Q: The target is an RNA polymerase sigma factor 70 region 4 type 2 domain-containing protein from an unclassified Leifsonia, possibly just one domain of it.

Target sequence: MDTVDKLTVRKAFATLPDRWRTVLWYSEVEGMGATEIAGKLDITPAAAAMLTYRARQGLRRAWHAAASD

Starting nanobody, numbered sequentially: QVQLVESGGGVVQPGRSLRLSCAASGSIFFISIMGWYRQAPGKQRELVASIRSGSGRTNYADSVKGRFTISRDNSKNTMYLQMNSLKPEDTAVYYCYAKESSLLGIVLGKSYDYWGQGTQVTVSS

Backbone model:
Amino acid sequence: MDTVDKLTVRKAFATLPDRWRTVLWYSEVEGMGATEIAGKLDITPAAAAMLTYRARQGLRRAWHAAASD
Amino acid sequence: QVQLVESGGGVVQPGRSLRLSCAASGSIFFISIMGWYRQAPGKQRELVASIRSGSGRTNYADSVKGRFTISRDNSKNTMYLQMNSLKPEDTAVYYCYAKESSLLGIVLGKSYDYWGQGTQVTVSS
Repeated sequence: MDTVDKLTVRKAFATLPDRWRTVLWYSEVEGMGATEIAGKLDITPAAAAMLTYRARQGLRRAWHAAASD
Repeated sequence: QVQLVESGGGVVQPGRSLRLSCAASGSIFFISIMGWYRQAPGKQRELVASIRSGSGRTNYADSVKGRFTISRDNSKNTMYLQMNSLKPEDTAVYYCYAKESSLLGIVLGKSYDYWGQGTQVTVSS
């Protein structure tokens, strides 16, 4: 795996809104599922799942933009 | 691209202590879990202890609870395993382990686990 690609992902992640960074950290770094995230954020599990999905799509968009640069 | 280097193994008498170290280098920002596995001759590799990078949550095998403590020094990118009250049953090669976050998988399609070369711990009278 290219070190430049990892740096690009790090930069893309840093550009995301705080709430998206938070939920991605809980899901992808801390390994939490939707129910546990819901408890952390005081939202429903369905809302946590949707937020996580949107945050993942946001990361993909940010990464694509950063990688094109 | 993550390198793990273990140290601190050796031969000790039962009841004594050792401290293992694992220095991590390279692309370590995305490491979500670090830990120690061990493998005794003729046995399968087993988890001994792990620690999460963010929360610091620890997990221990039942056979080592109360005797072993995992810790990290983030300023040195080094993980430690303090092994007290060592028994002959603890004799094994101890491997440092690091797991990449699935965050990388979202955009790059894969993430990796990394292993050190192993360090021998022998507990004999």

All structures and binding effects here are computational predictions, not experimental measurements.

What does Leu108Tyr do in the nanobody's CDR3, where the leucine lies against the target's Met1, Asp5, Val9 and Trp63?

A: Predicted binding is weaker, so the starting design remains the template, the best so far and the basis for each comparison. Tyrosine keeps Asp5, Val9 and Trp63 and hydrogen-bonds to the Asp5 backbone, but loses Met1. The binder's Ser102 also loses a bond to the target's Glu28 backbone, so the ring may nudge the loop out of place.

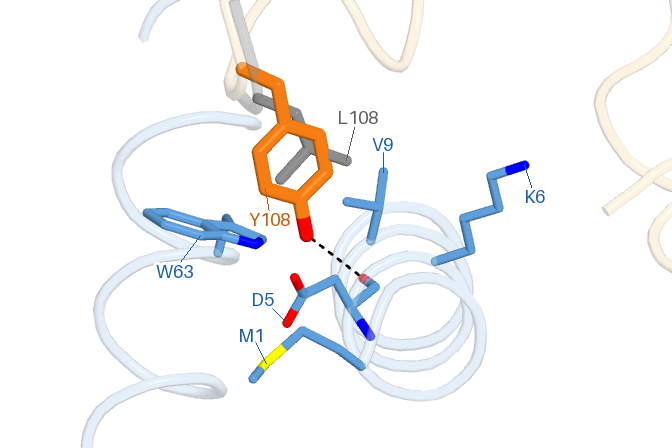
Leu108Tyr beside target Met1, Asp5, Val9 and Trp63, with the old side chain gray, the new one orange and target residues blue. Each close-up shows one of several predicted models, with close polar atoms joined by dashes; the text goes by what most predictions agree on, which may be fewer bonds.

Q: Ser101 in CDR3 hydrogen-bonds to the backbone of target Glu28 and touches Val29. How does Ser101Arg fare?

A: Predicted affinity falls sharply, and no reliable binding arrangement emerges. Although arginine could in principle pair with a glutamate, it is probably too long for a spot so near the target's backbone.

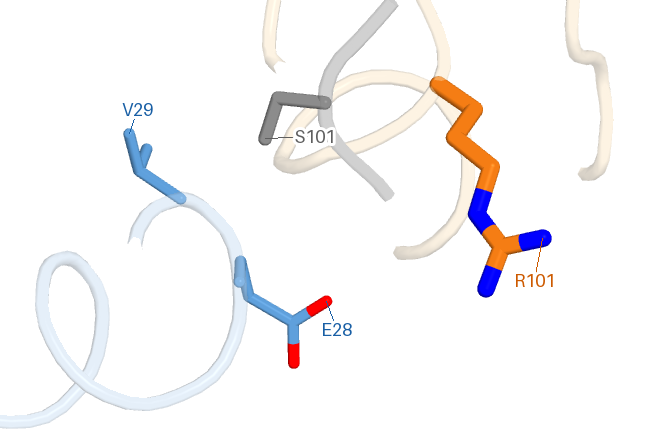
Ser101Arg with target Glu28 and Val29.

Q: And Val107Phe? That CDR3 valine sits among the target's Val9, Leu59, Arg60 and Trp63.

A: It ranks far lower, with the nanobody's placement uncertain. The patch is largely hydrophobic, but may have too little room for an aromatic ring.

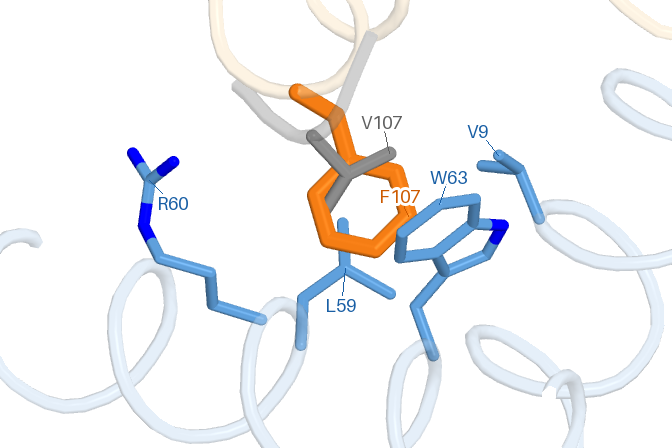
Val107Phe among target Val9, Leu59, Arg60 and Trp63.

Q: Suppose Ser101Pro and Leu108Pro come together, replacing the serine by target Glu28 and Val29 and the leucine by Met1, Asp5, Val9 and Trp63.

A: The pair is expected to hurt badly, and the complex cannot be modelled with confidence. Proline restricts the backbone and lacks serine's hydroxyl and leucine's reach, so either substitution could disrupt CDR3.

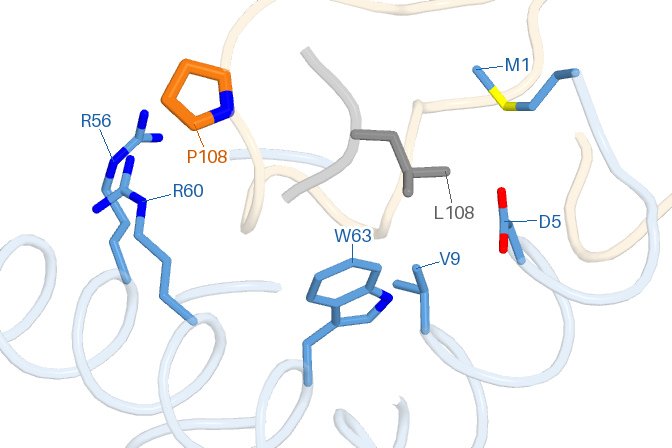
Leu108Pro, laid onto the earlier design's pose, near target Met1, Asp5, Val9 and Trp63.

Q: Ser102 in CDR3 hydrogen-bonds to both the backbone and side chain of target Glu28. What about Ser102Asn with Val107Leu, at the valine by Val9, Leu59, Arg60 and Trp63?

A: This design ranks lower and yields no trustworthy contacts. Both side chains grow, which may crowd a close fit, but their effects cannot be separated.

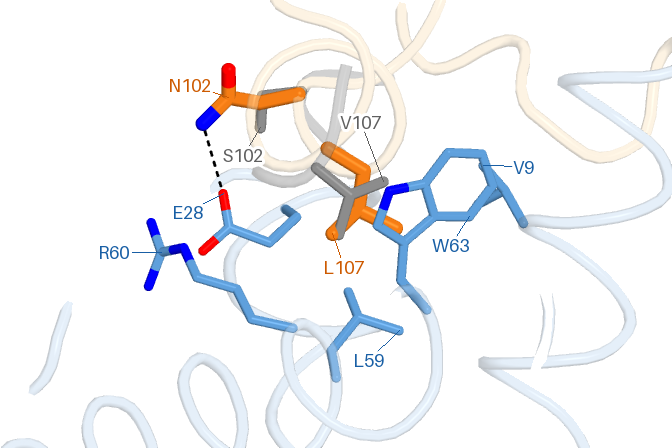
Ser102Asn and Val107Leu with target Val9, Glu28, Leu59, Arg60 and Trp63.

Q: Arg52 in CDR2 rests on target Glu30 and bonds to the Val29 and Glu30 backbone. Leu103 in CDR3 meets Phe13, Leu24, Glu28 and Leu59. What follows from Arg52Ser plus Leu103Thr?

A: Predicted binding is much weaker, with no dependable pose. Serine probably cannot reach arginine's partners, and threonine brings a polar group into a mostly oily pocket. Either could be responsible.

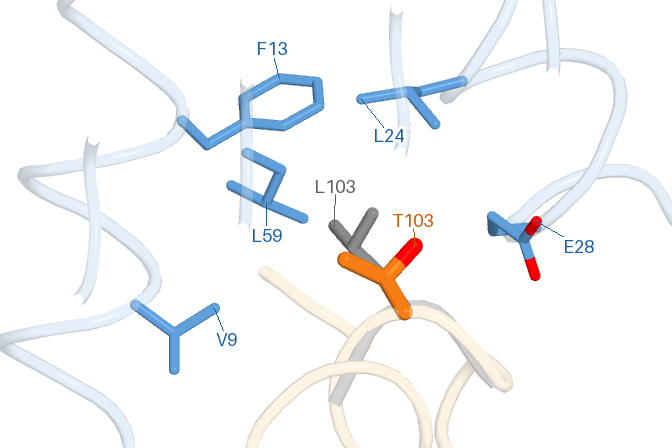
Leu103Thr near target Phe13, Leu24, Glu28 and Leu59.

Q: What does Ser101Tyr make of the serine's place beside target Glu28 and Val29?

A: Predicted affinity falls, though less than with arginine, and the binding geometry is unresolved. Tyrosine retains a hydroxyl, but at the far end of a ring, which suggests that compactness matters here.

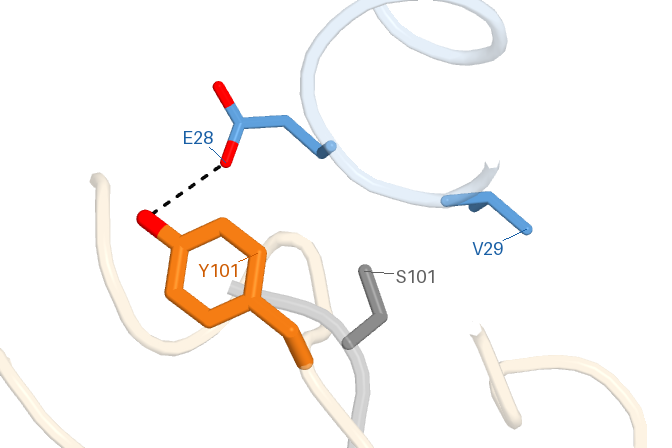
Ser101Tyr beside target Glu28 and Val29.

Q: Take Ser101Phe at that same spot, along with Leu104Ile, where the CDR3 leucine touches target Lys6 and Val9.

A: Together they are expected to hurt, and the nanobody has no convincing position. Phenylalanine is bulky and cannot make serine's side-chain hydrogen bond, but this design alone cannot assign the blame.

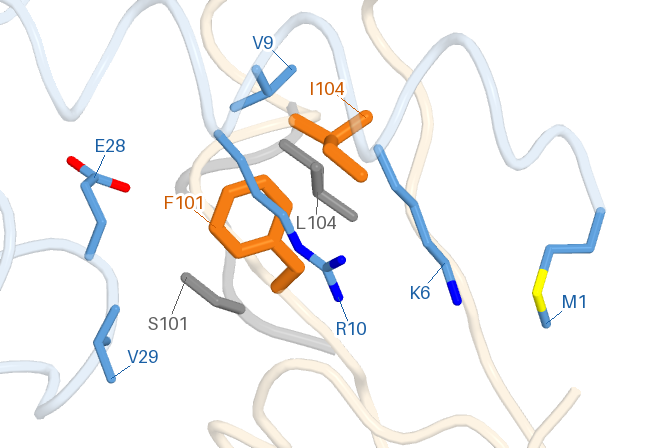
Ser101Phe and Leu104Ile with target Lys6, Val9, Glu28 and Val29.

Q: What if Leu104Ile is the only substitution, again at the contact with target Lys6 and Val9?

A: Predicted binding is about the same, and the template stays. Isoleucine keeps Val9 and lets go of Lys6, apparently at little cost. That points to Phe101 as the likelier problem in the previous design.

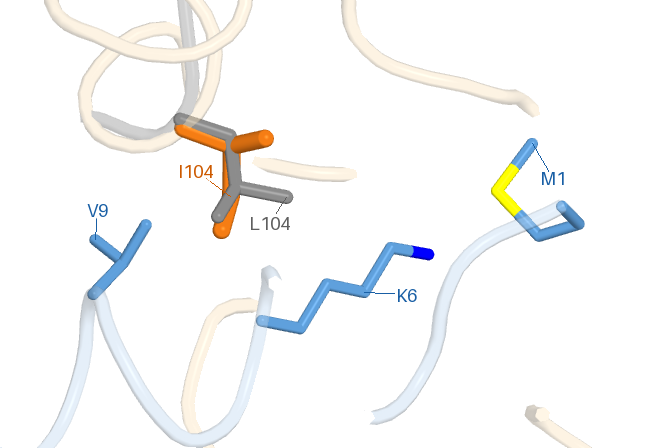
Leu104Ile near target Met1, Lys6 and Val9.

Q: How about Leu103Ile with Leu104Phe? The first leucine contacts target Phe13, Leu24, Glu28 and Leu59, the second Lys6 and Val9.

A: Predicted affinity rises, and this becomes the template. Ile103 keeps its partners except Leu24, while Phe104 holds Lys6 and Val9. Elsewhere, the binder's Phe30 trades Val9 for Phe13 and Trp25, its Tyr112 gains a hydrogen bond to Asp2, and Leu108 and Tyr112 leave Met1. The reshaped hydrophobic pair may seat the nanobody better, though neither substitution can be credited alone.

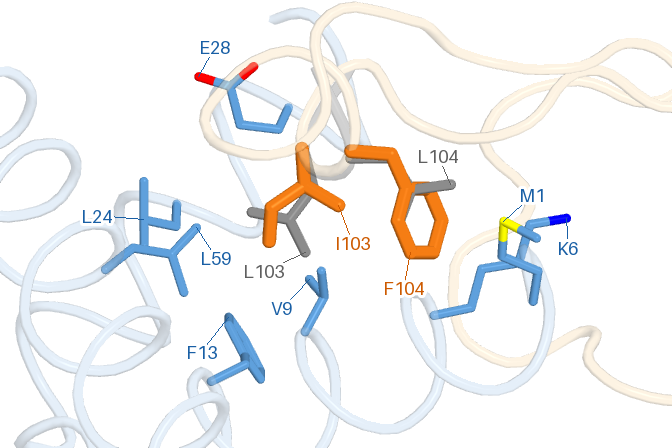
Leu103Ile and Leu104Phe with target Lys6, Val9, Phe13, Leu24, Glu28 and Leu59.

Q: In this template, Phe29 in CDR1 lies against the target's Arg10, Phe13 and Trp25. What happens with Phe29Asn?

A: The design ranks lower. Asparagine only grazes Trp25, and although the binder's Phe104 picks up Arg10, that does not seem to compensate. A small polar group is probably a poor match for this aromatic patch.

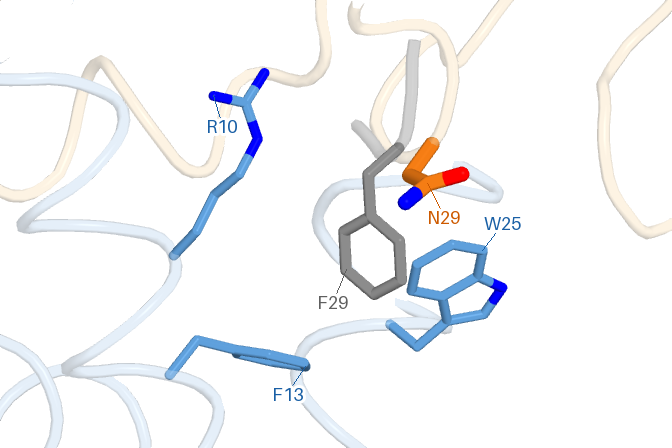
Phe29Asn facing target Arg10, Phe13 and Trp25.

Q: And Phe29Ile, replacing the same ring against Arg10, Phe13 and Trp25?

A: Predicted binding is weaker here too. Isoleucine reaches Trp25 but neither of the others. Hydrophobicity alone seems insufficient, and a broad, flat ring may be needed to span the patch.

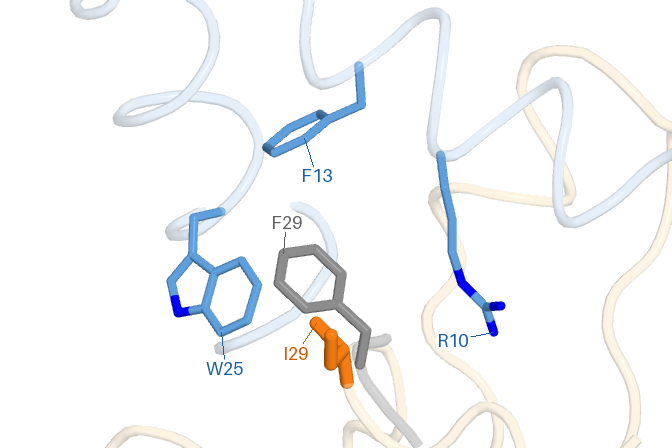
Phe29Ile facing target Arg10, Phe13 and Trp25.

Q: Gly105 in CDR3 has no consistent contact with the target. What does Gly105Lys do?

A: It is expected to help, and it joins the template. The lysine has no consistent contact either, though the binder's Gln1 now touches target Lys6. The contacts do not really explain the gain; replacing a flexible glycine might steady the loop.

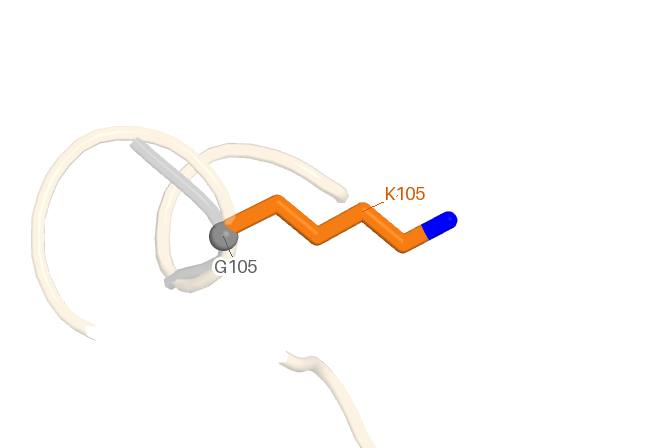
Gly105Lys, with no target residue close enough to be drawn.

Q: Ile33 in CDR1 also makes no lasting contact with the target. How does Ile33Val compare?

A: It ranks about level and is not kept. Valine likewise stays clear of the target, and the binder's Gln1 stops touching Lys6. Trimming a side chain outside the interface seems to matter little.

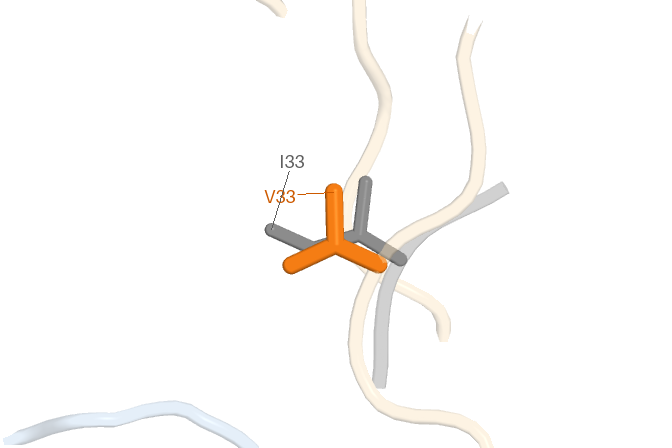
Ile33Val, with no target residue near enough to show.

Q: What about Ser53Thr in CDR2, where the serine just brushes target Glu30?

A: Predicted affinity is essentially unchanged, so the template stands. Threonine finds no steady partner, the binder's Gln1 loses its hydrogen bond and packing with Lys6, and Phe29 loses Phe13. Those contacts appear to be marginal.

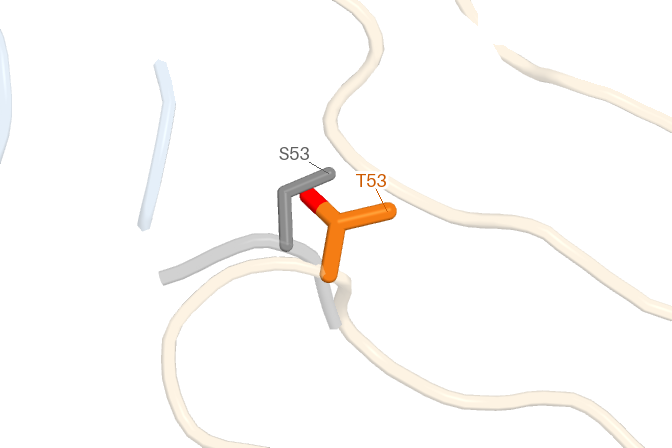
Ser53Thr, with no target residue within drawing range.

Q: Ser32 in CDR1 touches target Val29, and Arg52 in this template bonds to the Glu30 backbone. What comes of Ser32Thr with Arg52Pro?

A: Predicted binding is weaker. Thr32 keeps Val29 and adds a hydrogen bond to its backbone, but Pro52 has no stable contact, and the binder's Gln1 parts from Lys6. Losing the arginine or distorting CDR2 may outweigh the new bond, although neither substitution is tested alone.

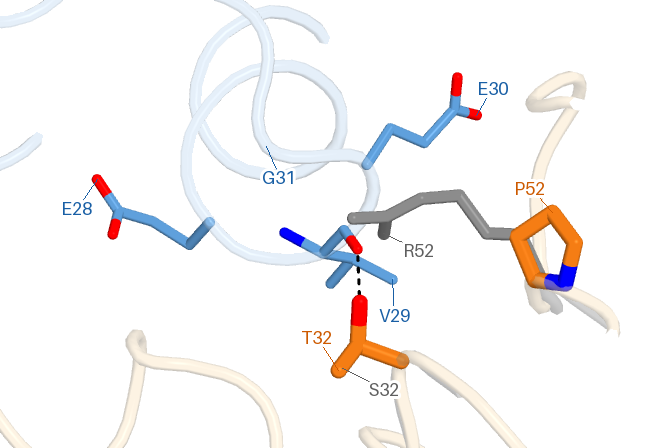
Ser32Thr and Arg52Pro near target Glu28, Val29, Glu30 and Gly31.

Q: Tyr114 in CDR3 hydrogen-bonds to target Lys6. What is the effect of Tyr114Asn?

A: The design ranks higher and becomes the template. Asparagine makes no regular target contact, the binder's Gln1 loses Lys6, and Ser102 loses one bond to the Glu28 backbone. These losses do not explain the improvement, but they suggest that the tyrosine's bond is dispensable.

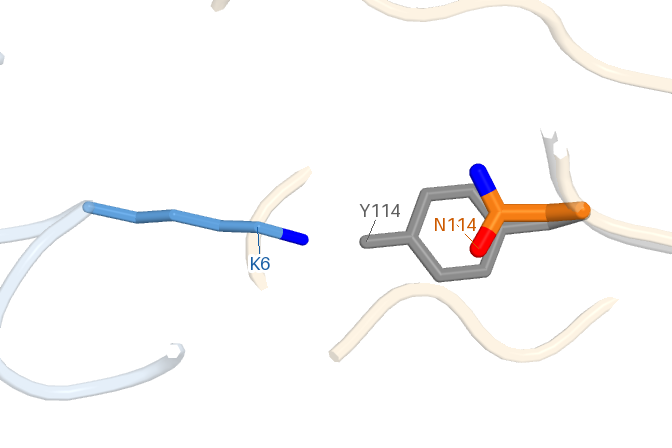
Tyr114Asn with target Lys6.

Q: Which design is best overall?

A: That one, carrying Leu103Ile, Leu104Phe, Gly105Lys and Tyr114Asn. It ranks far higher than the start, and its interface is predicted with confidence.

Its sequence: QVQLVESGGGVVQPGRSLRLSCAASGSIFFISIMGWYRQAPGKQRELVASIRSGSGRTNYADSVKGRFTISRDNSKNTMYLQMNSLKPEDTAVYYCYAKESSIFKIVLGKSYDNWGQGTQVTVSS

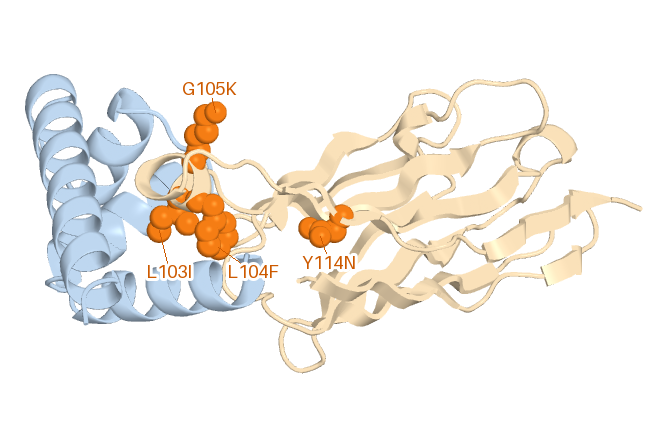
The final complex, with the target pale blue, the binder pale orange and side chains that differ from the start as orange spheres.

Q: What does this target want from a binder?

A: The predictions favor a hydrophobic CDR3 against its helices: Ile103 at target Phe13 and Leu59, Phe104 at Lys6 and Val9, Ile106 at Arg56 and Arg60, and Val107 and Leu108 at Val9 and Trp63. In CDR1, Phe29 and Phe30 cover Arg10, Phe13 and Trp25, and position 29 does best with its ring.

Small serines at binder positions 101 and 102 supply hydrogen bonds to target Glu28, and Arg52 rests on Glu30. The binder's Arg57, Glu100 and Lys110 form salt bridges with Glu36, Lys6 and Asp2 respectively, though none is tested by substitution. Lys105 and Asn114 are favored without steady target contacts.

The predictions argue against bulky residues at 101, phenylalanine at 107 and tyrosine at 108. Prolines in these loops, loss of Arg52 and a polar residue at 103 also look risky, but appear only in paired substitutions.